# Reading a minibinder interface on a bacterial nucleotidyltransferase domain

A tryptophan projects from a helix of the target, with a leucine and a methionine beside it. The site continues across strands and loops to a pair of isoleucines, passing several acidic residues on the way. The target is a polymerase beta nucleotidyltransferase domain-containing protein from Gammaproteobacteria, and its partner is an 87-residue minibinder. Every structure here, and every gain, loss or tie in binding, is a computational estimate, not a measurement.

Target sequence: MDIEEAATIVAKWAEQKKEISKVQFFGSRVKGTHTSESDLDVAIELVSNLDESGGLSIWMRSSDLWTEELNALLPCDVQAEWDDGENTDIINSGLLEARMLVYEKI

Starting binder: MRELKDFARFIIRHLRRSRRILQLQAYAVGGRRAIRRYRASGGNDEEAIRQVEEIIETLEEFYRMGGRPSDEQREDAIRLLERFVAN

In silico complex, binder last:
């Protein structure tokens, strides 16, 4: 499966989630340095102004199910990552290096 | 107290699921906020607070390692978390 096909599938998935504001791919599959066994790194931004936890509460509640759903939809292993923005420097660095916008809620 | 235990249970699940964790600083911040909410609601179990603070320090250590603790470090962290949850 190429990355554009994965992006189409993930965008349709994300559209169904009220809690998700943006999804981006990053990491080796975007850089083209991956193998067939590489994970697909998926950065998920949440609608964070809905609770006092800054999105952590949503992530704690949903991330296992969301990871399961994404892994069922795609032939590669998905690493779904909560992109808090402020406190996720490792994700921020990966996105600065290479990113693909997959979904953004209007 | 329920929020502190839910946090610990979530961290156990994530440590078991993933070799690398990229949100460790965000989890540490969230853990500190949960302690503040516990105190603000009248929570006074200082040993529970100390245990969650120890969990947070462990997460920050893993963050400094790029989110890639060794298998032994992961298992030690899980045992620490399980002790807290069980109390």
């Amino acid at each position: 499966m190429d990355i554009e096909e994965a992006a189409t599938i993930v965008a349709k998935w994300a559209e169904q989630k009220k809690e998700i504001s943006k999804v981006q791919f990053f990491g080796s599959r975007v850089k083209g340095t991956h193998t067939s066994e590489s994970d697909l790194d998926v950065a998920i931004e949440l609608v964070s102004n809905l609770d006092e936890s800054g999105g952590l509460s949503i992530w704690m509640r949903s991330s296992d199910l969301w990871t399961e759903e994404l892994n069922a939809l795609l032939p590669c292993d998905v690493q779904a990552e909560w992109d808090d923005g402020e406190n996720t420097d490792i994700i921020n660095s990966g996105l600065l290096e290479a990113r693909m916008l997959v979904y953004e809620k209007i | 107290m329920r929020e502190l235990k839910d946090f610990a249970r979530f961290i156990i699940r994530h440590l078991r699921r993933s070799r690398r964790i990229l949100q460790l600083q965000a989890y540490a911040v969230g853990g500190r906020r949960a302690i503040r909410r516990y105190r603000a609601s009248g929570g006074n179990d200082e040993e529970a607070i100390r245990q969650v603070e120890e969990i947070i320090e462990t997460l920050e250590e893993f963050y400094r390692m790029g989110g890639r603790p060794s298998d032994e470090q992961r298992e030690d962290a899980i045992r620490l978390l399980e002790r807290f949850v069980a109390n």

At the outset, the binder's Phe7, Phe10 and Tyr27 cover the target's Leu56, Trp59 and Met60, while its Leu22 and Gln23 meet the target's Glu81. Each substitution below is in the binder, and each mutant is compared with the parent, the best design up to that point.

## Helix 2 and the loop after helix 3

What does p.Gln25Arg do in helix 2?

Predicted affinity is about the same, and the parent stays. Gln25 rests against the target's Asn87. Arginine keeps that contact and adds a salt bridge to the target's Asp89. An ion pair at a protein surface must compete with water, which may be why this one brings no clear advantage.

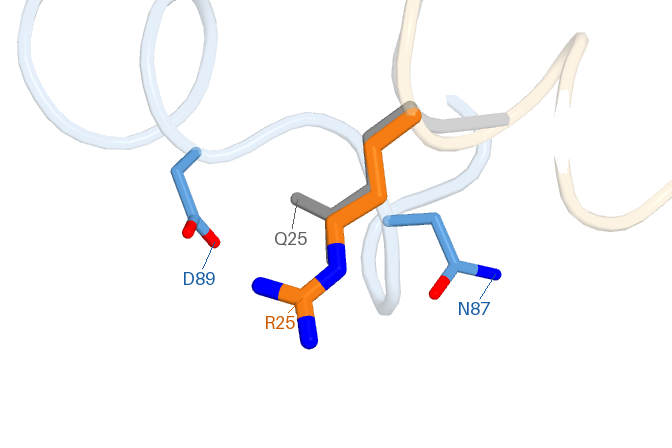
The p.Gln25Arg substitution near the target's Asn87 and Asp89, with the old side chain gray, the new one orange and target residues blue. Throughout, dashed lines are the polar contacts of just the one model drawn; the description keeps to bonds found in a majority of the models.

How does p.Gly67Ile, in the loop after helix 3, compare?

It is predicted to diminish binding and is dropped. Neither residue keeps a steady contact with the target, and the binder's Gln23 even gains a hydrogen bond to the backbone of the target's Trp82, so the contacts do not explain the loss. Glycine allows backbone angles that larger residues resist, and this loop may need them.

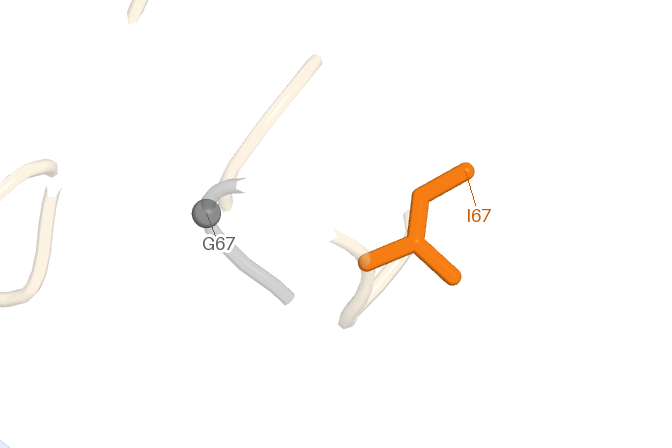
The p.Gly67Ile substitution, with the old binder laid onto the new pose and no target residue near enough to draw.

What follows from p.Ala34Met in helix 2?

Predicted binding is stronger, and this mutant becomes the parent. Alanine makes no lasting contact, whereas methionine reaches the target's Leu56 and Met60. Its long, flexible, nonpolar side chain probably extends the cover over these hydrophobic residues.

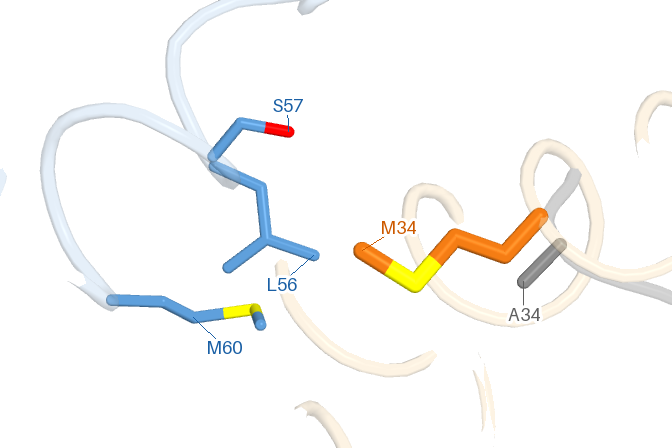
The p.Ala34Met substitution beside the target's Leu56, Ser57 and Met60.

And p.Met34Glu at the same position?

This is a poorer predicted binder, so Met34 stays. Glutamate gives up the packing on the target's Leu56 and Met60 and only grazes its Ser53 and Ser57. Elsewhere, the binder's Arg33 gains a hydrogen bond to the Ser53 backbone and its Tyr63 meets the target's Ile90, without making up the difference. Together, alanine, methionine and glutamate suggest that position 34 benefits from both reach and nonpolar character.

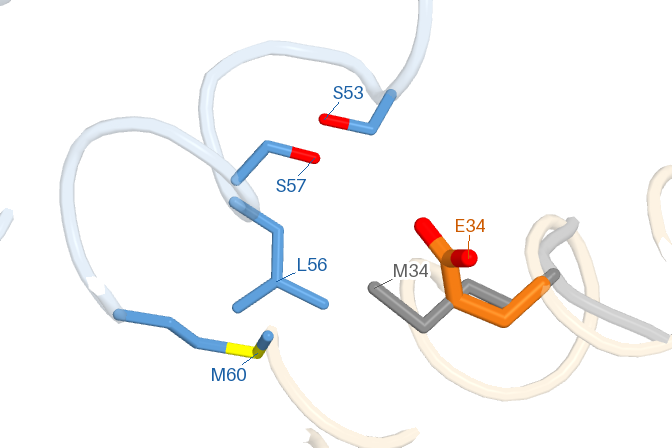
The p.Met34Glu substitution with the target's Ser53, Leu56, Ser57 and Met60.

## The faces of helices 1 and 3

What happens with p.Asp6Glu/p.Phe7Leu/p.Gln25Arg?

The combination is predicted to boost binding, and all three substitutions are carried forward. Glu6, like the aspartate before it, only brushes the target's Met60. Leu7 keeps the phenylalanine's contact with Met60 but, in this model, not the one with Leu56. Arg25 again pairs with the target's Asp89.

The contacts also shift nearby. The binder's Tyr63 gains a hydrogen bond to the Asp89 backbone and packs against Ile90, while its Ala26 and Gln23 let go of the target's Asn87 and Thr88, respectively. Arg25 alone made no clear difference in an earlier parent, but neither helix 1 substitution is tested separately, so no single one can take the credit.

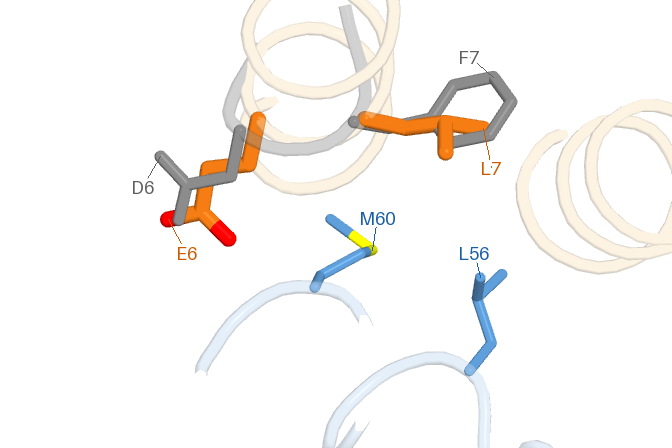
The p.Asp6Glu and p.Phe7Leu substitutions near the target's Leu56 and Met60.

How does p.Phe10Leu fare, one turn along helix 1?

Predicted affinity is lower, and the parent keeps Phe10. The phenylalanine lies against the target's Trp59 and Met60, but leucine reaches only Met60. New contacts elsewhere, including a hydrogen bond from the binder's Ser18 to the target's Gln79, do not compensate. The broad aromatic ring seems to suit the tryptophan in a way the smaller aliphatic group cannot.

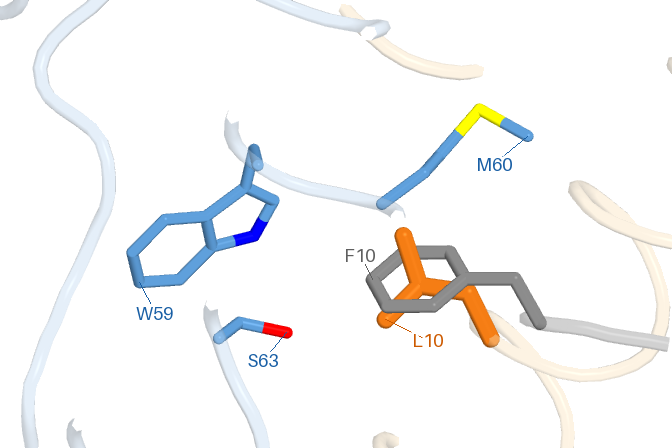
The p.Phe10Leu substitution facing the target's Trp59, Met60 and Ser63.

What is the effect of p.Tyr63Glu in helix 3?

The mutant is a better predicted binder and takes over as parent. Tyrosine packs on the target's Asp89 and Ile90 and hydrogen-bonds to both backbones and to the Asp89 side chain. Glutamate retains only the Ile90 packing. Meanwhile the binder's Leu22 gains contact with the target's Phe26, and its Gln23 loses contact with Trp82.

These changes do not readily explain the gain, especially as glutamate brings a negative charge near Asp89. Removing the bulky ring may let the binder settle more comfortably.

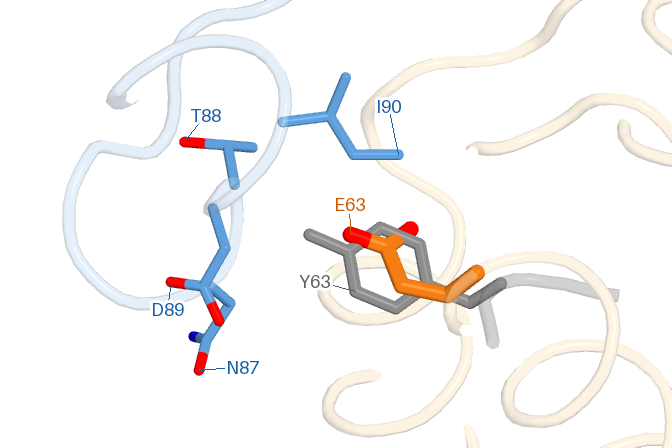
The p.Tyr63Glu substitution beside the target's Asn87, Thr88, Asp89 and Ile90.

## Around the target's Glu81 and Trp82

What comes of p.Gln23Lys/p.Arg25Asn/p.Arg37Gln, spanning the first loop and helix 2?

Predicted binding is far weaker, and none of the three is kept. Lys23 trades the glutamine's hydrogen bond to the target's Glu81 for a salt bridge with Asp84, a hydrogen bond to the Trp82 backbone, and packing on Trp82, Thr88 and Ile91. Asn25 only skims the target's Asn87, losing arginine's bonds to Asp89 and the Glu86 backbone. Gln37 loses arginine's hydrogen bond to the target's Ser53.

The binder's Leu7, which touches the target's Leu56 in this parent, also loses that contact. With so many changes at once, the penalty cannot be assigned to one substitution.

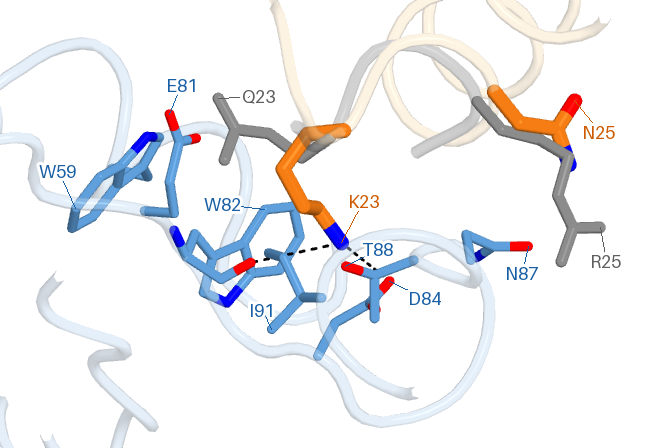
The p.Gln23Lys and p.Arg25Asn substitutions among target residues including Glu81, Trp82, Asp84 and Asn87.

What about p.Gln23Leu alone?

It is predicted to diminish binding, so Gln23 remains. Leucine packs against the target's Trp59, Trp82 and Ile91, but cannot hydrogen-bond to Glu81. As in the preceding mutant, the binder's Leu7, Arg17 and Ala26 lose contacts with the target's Leu56, Ser63 and Asp84, respectively. Both replacements of Gln23 give up the Glu81 bond, which suggests that it helps position the binder and that extra packing is no substitute.

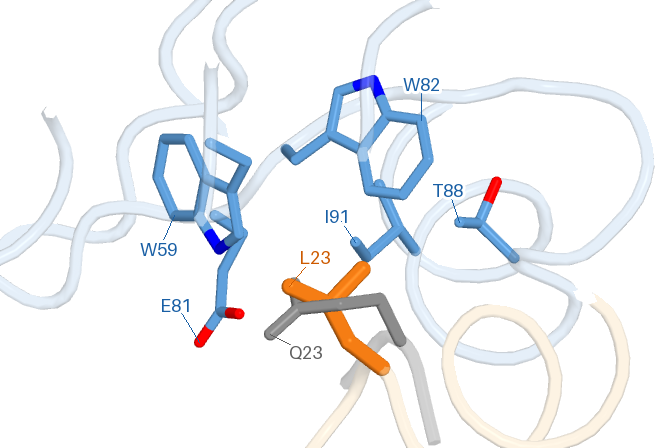
The p.Gln23Leu substitution with the target's Trp59, Glu81, Trp82, Thr88 and Ile91.

## Positions around the rim

Does p.Arg33Leu in helix 2 change the prediction?

Predicted affinity is essentially unchanged, and the parent stands. Arginine leans on the target's Glu52, while leucine makes no steady contact. That loop contact appears to contribute little.

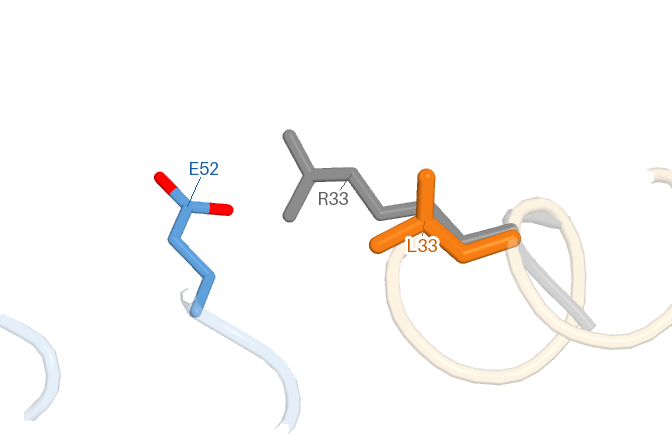
The p.Arg33Leu substitution near the target's Glu52.

How does p.Arg33Lys compare?

It is a comparable predicted binder and is not adopted. Lysine preserves the positive charge, yet it too has no lasting contact with the target's Glu52. Since arginine, leucine and lysine fare alike, position 33 seems to demand neither a charge nor a contact.

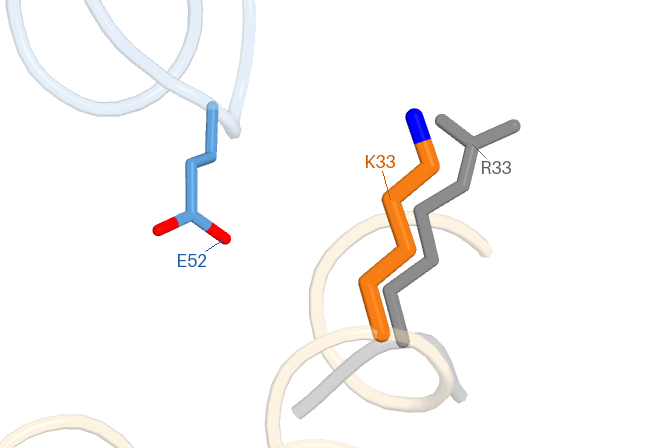
The p.Arg33Lys substitution near the target's Glu52.

Back in the loop after helix 3, what does p.Gly67Tyr do?

Predicted affinity is much lower, and glycine stays. In this parent Gly67 just grazes the target's Ile90, and tyrosine packs against it. The binder's Gln23 and Ala26 also gain contacts, while its Arg17 loses a hydrogen bond to the target's Ser63. That hardly accounts for so large a drop. As with isoleucine, the likelier cause is that a bulky residue strains a loop suited to glycine.

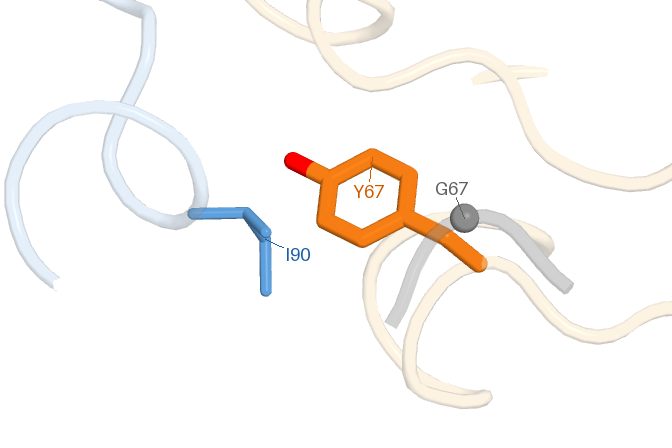
The p.Gly67Tyr substitution next to the target's Ile90.

What results from p.Leu24Ala at the start of helix 2?

This substitution is predicted to boost binding and joins the parent. Neither leucine nor alanine holds a steady contact with the target. However, the binder's Arg20, in the preceding loop, now forms salt bridges with the target's Asp41 and Glu81 and packs on Gln79, while its Arg17 loses the bond to Ser63. The effect is probably indirect: a smaller side chain may let the loop shift and bring Arg20 to the acidic strands.

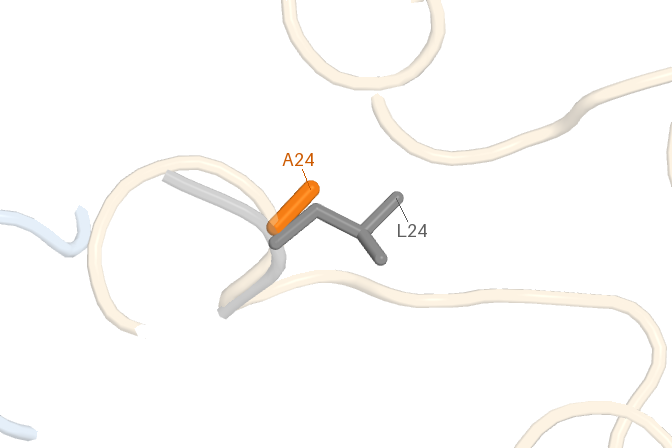
The p.Leu24Ala substitution, with no target residue close enough to draw.

What does p.Glu63Gln do in helix 3?

Predicted binding holds level, so Glu63 is retained. Glutamine keeps the packing on the target's Ile90 and removes the negative charge near its Asp89. That repulsion apparently costs little. The tie also suggests that glutamate's earlier advantage over tyrosine owes more to size or shape than to charge.

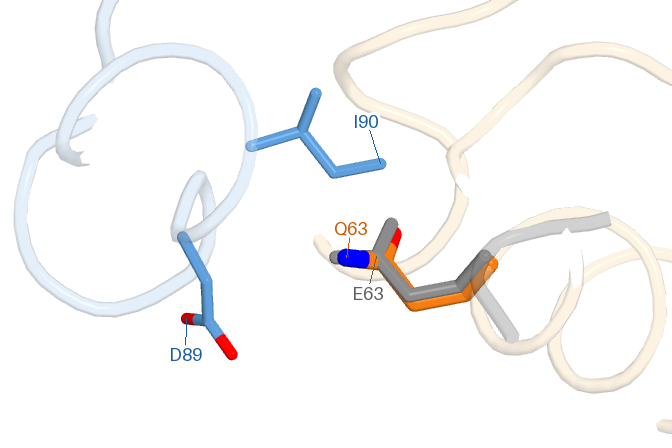
The p.Glu63Gln substitution beside the target's Asp89 and Ile90.

How does p.Gly66Met fare in the adjoining loop?

Predicted affinity is neither clearly higher nor lower, and the parent is unchanged. Methionine turns a glancing contact with the target's Ile90 into packing, and the binder's Gln23 picks up the target's Thr88 and Ile91. Position 66 thus accepts a sizeable side chain, but the added contacts bring no evident benefit.

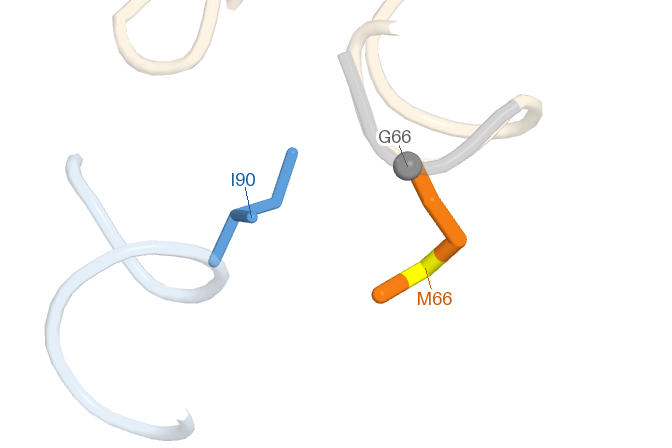
The p.Gly66Met substitution next to the target's Ile90.

What is the outcome of p.Arg25Lys in helix 2?

Predicted binding is much the same, and Arg25 stays. Lysine reproduces both the packing on the target's Asn87 and the salt bridge with Asp89. Either long, basic side chain seems to serve here.

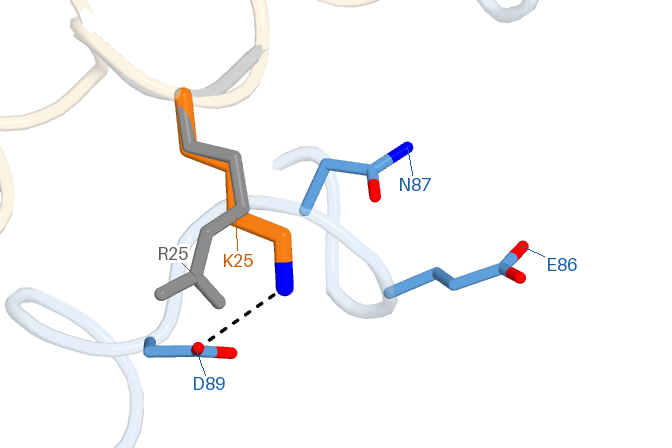
The p.Arg25Lys substitution with the target's Glu86, Asn87 and Asp89.

And p.Leu7His in helix 1?

The mutant is about as good a predicted binder as the parent, which keeps Leu7. Leucine touches the target's Leu56 and Met60, whereas histidine touches only Met60. Position 7 appears to tolerate a more polar residue that still meets the methionine.

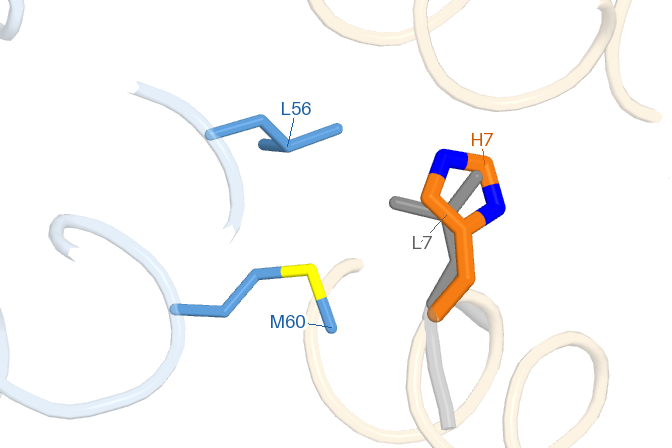
The p.Leu7His substitution facing the target's Leu56 and Met60.

## What this target wants

The best design carries p.Asp6Glu/p.Phe7Leu/p.Leu24Ala/p.Gln25Arg/p.Ala34Met/p.Tyr63Glu. It is a far better predicted binder than the starting design, and its interface is modelled with confidence.

Final binder: MRELKELARFIIRHLRRSRRILQARAYAVGGRRMIRRYRASGGNDEEAIRQVEEIIETLEEFERMGGRPSDEQREDAIRLLERFVAN

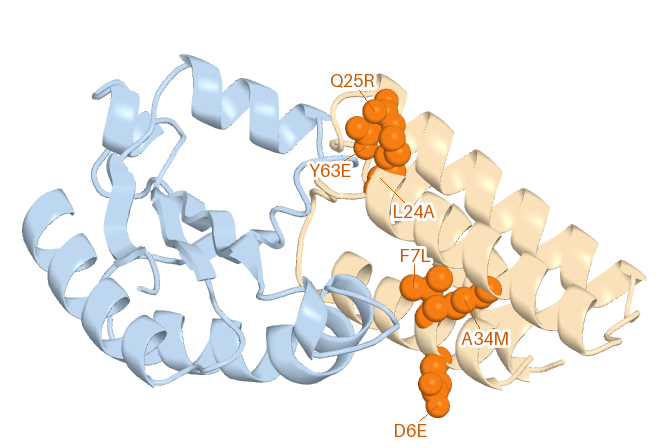
The final complex, with the target pale blue, the binder pale orange and side chains that differ from the start as orange spheres.

The predictions favor hydrophobic cover for the target's Leu56, Trp59 and Met60, with an aromatic ring at binder position 10. Tyr27, never varied, packs between the target's Leu56, Trp59 and Trp82. Methionine is preferred to alanine or glutamate at position 34, although its packing is not among the steady contacts of the final model.

Around this patch, they favor polar partners for the target's acids: Gln23 for Glu81, and Arg20 for Asp41 and Glu81, apparently helped by a small residue at 24. Arg13 and Arg17 pair with the target's Asp64, and Leu22 covers its Phe26, Ile90 and Ile91, though these three binder residues are untested. At position 63, glutamate or glutamine can pack on Ile90. Binder positions 7, 25, 33 and 66 allow some latitude.

The predictions argue against trading Phe10 for leucine, placing an acid at 34, giving up the Gln23 hydrogen bond for more packing, or replacing Gly67 with a bulky residue.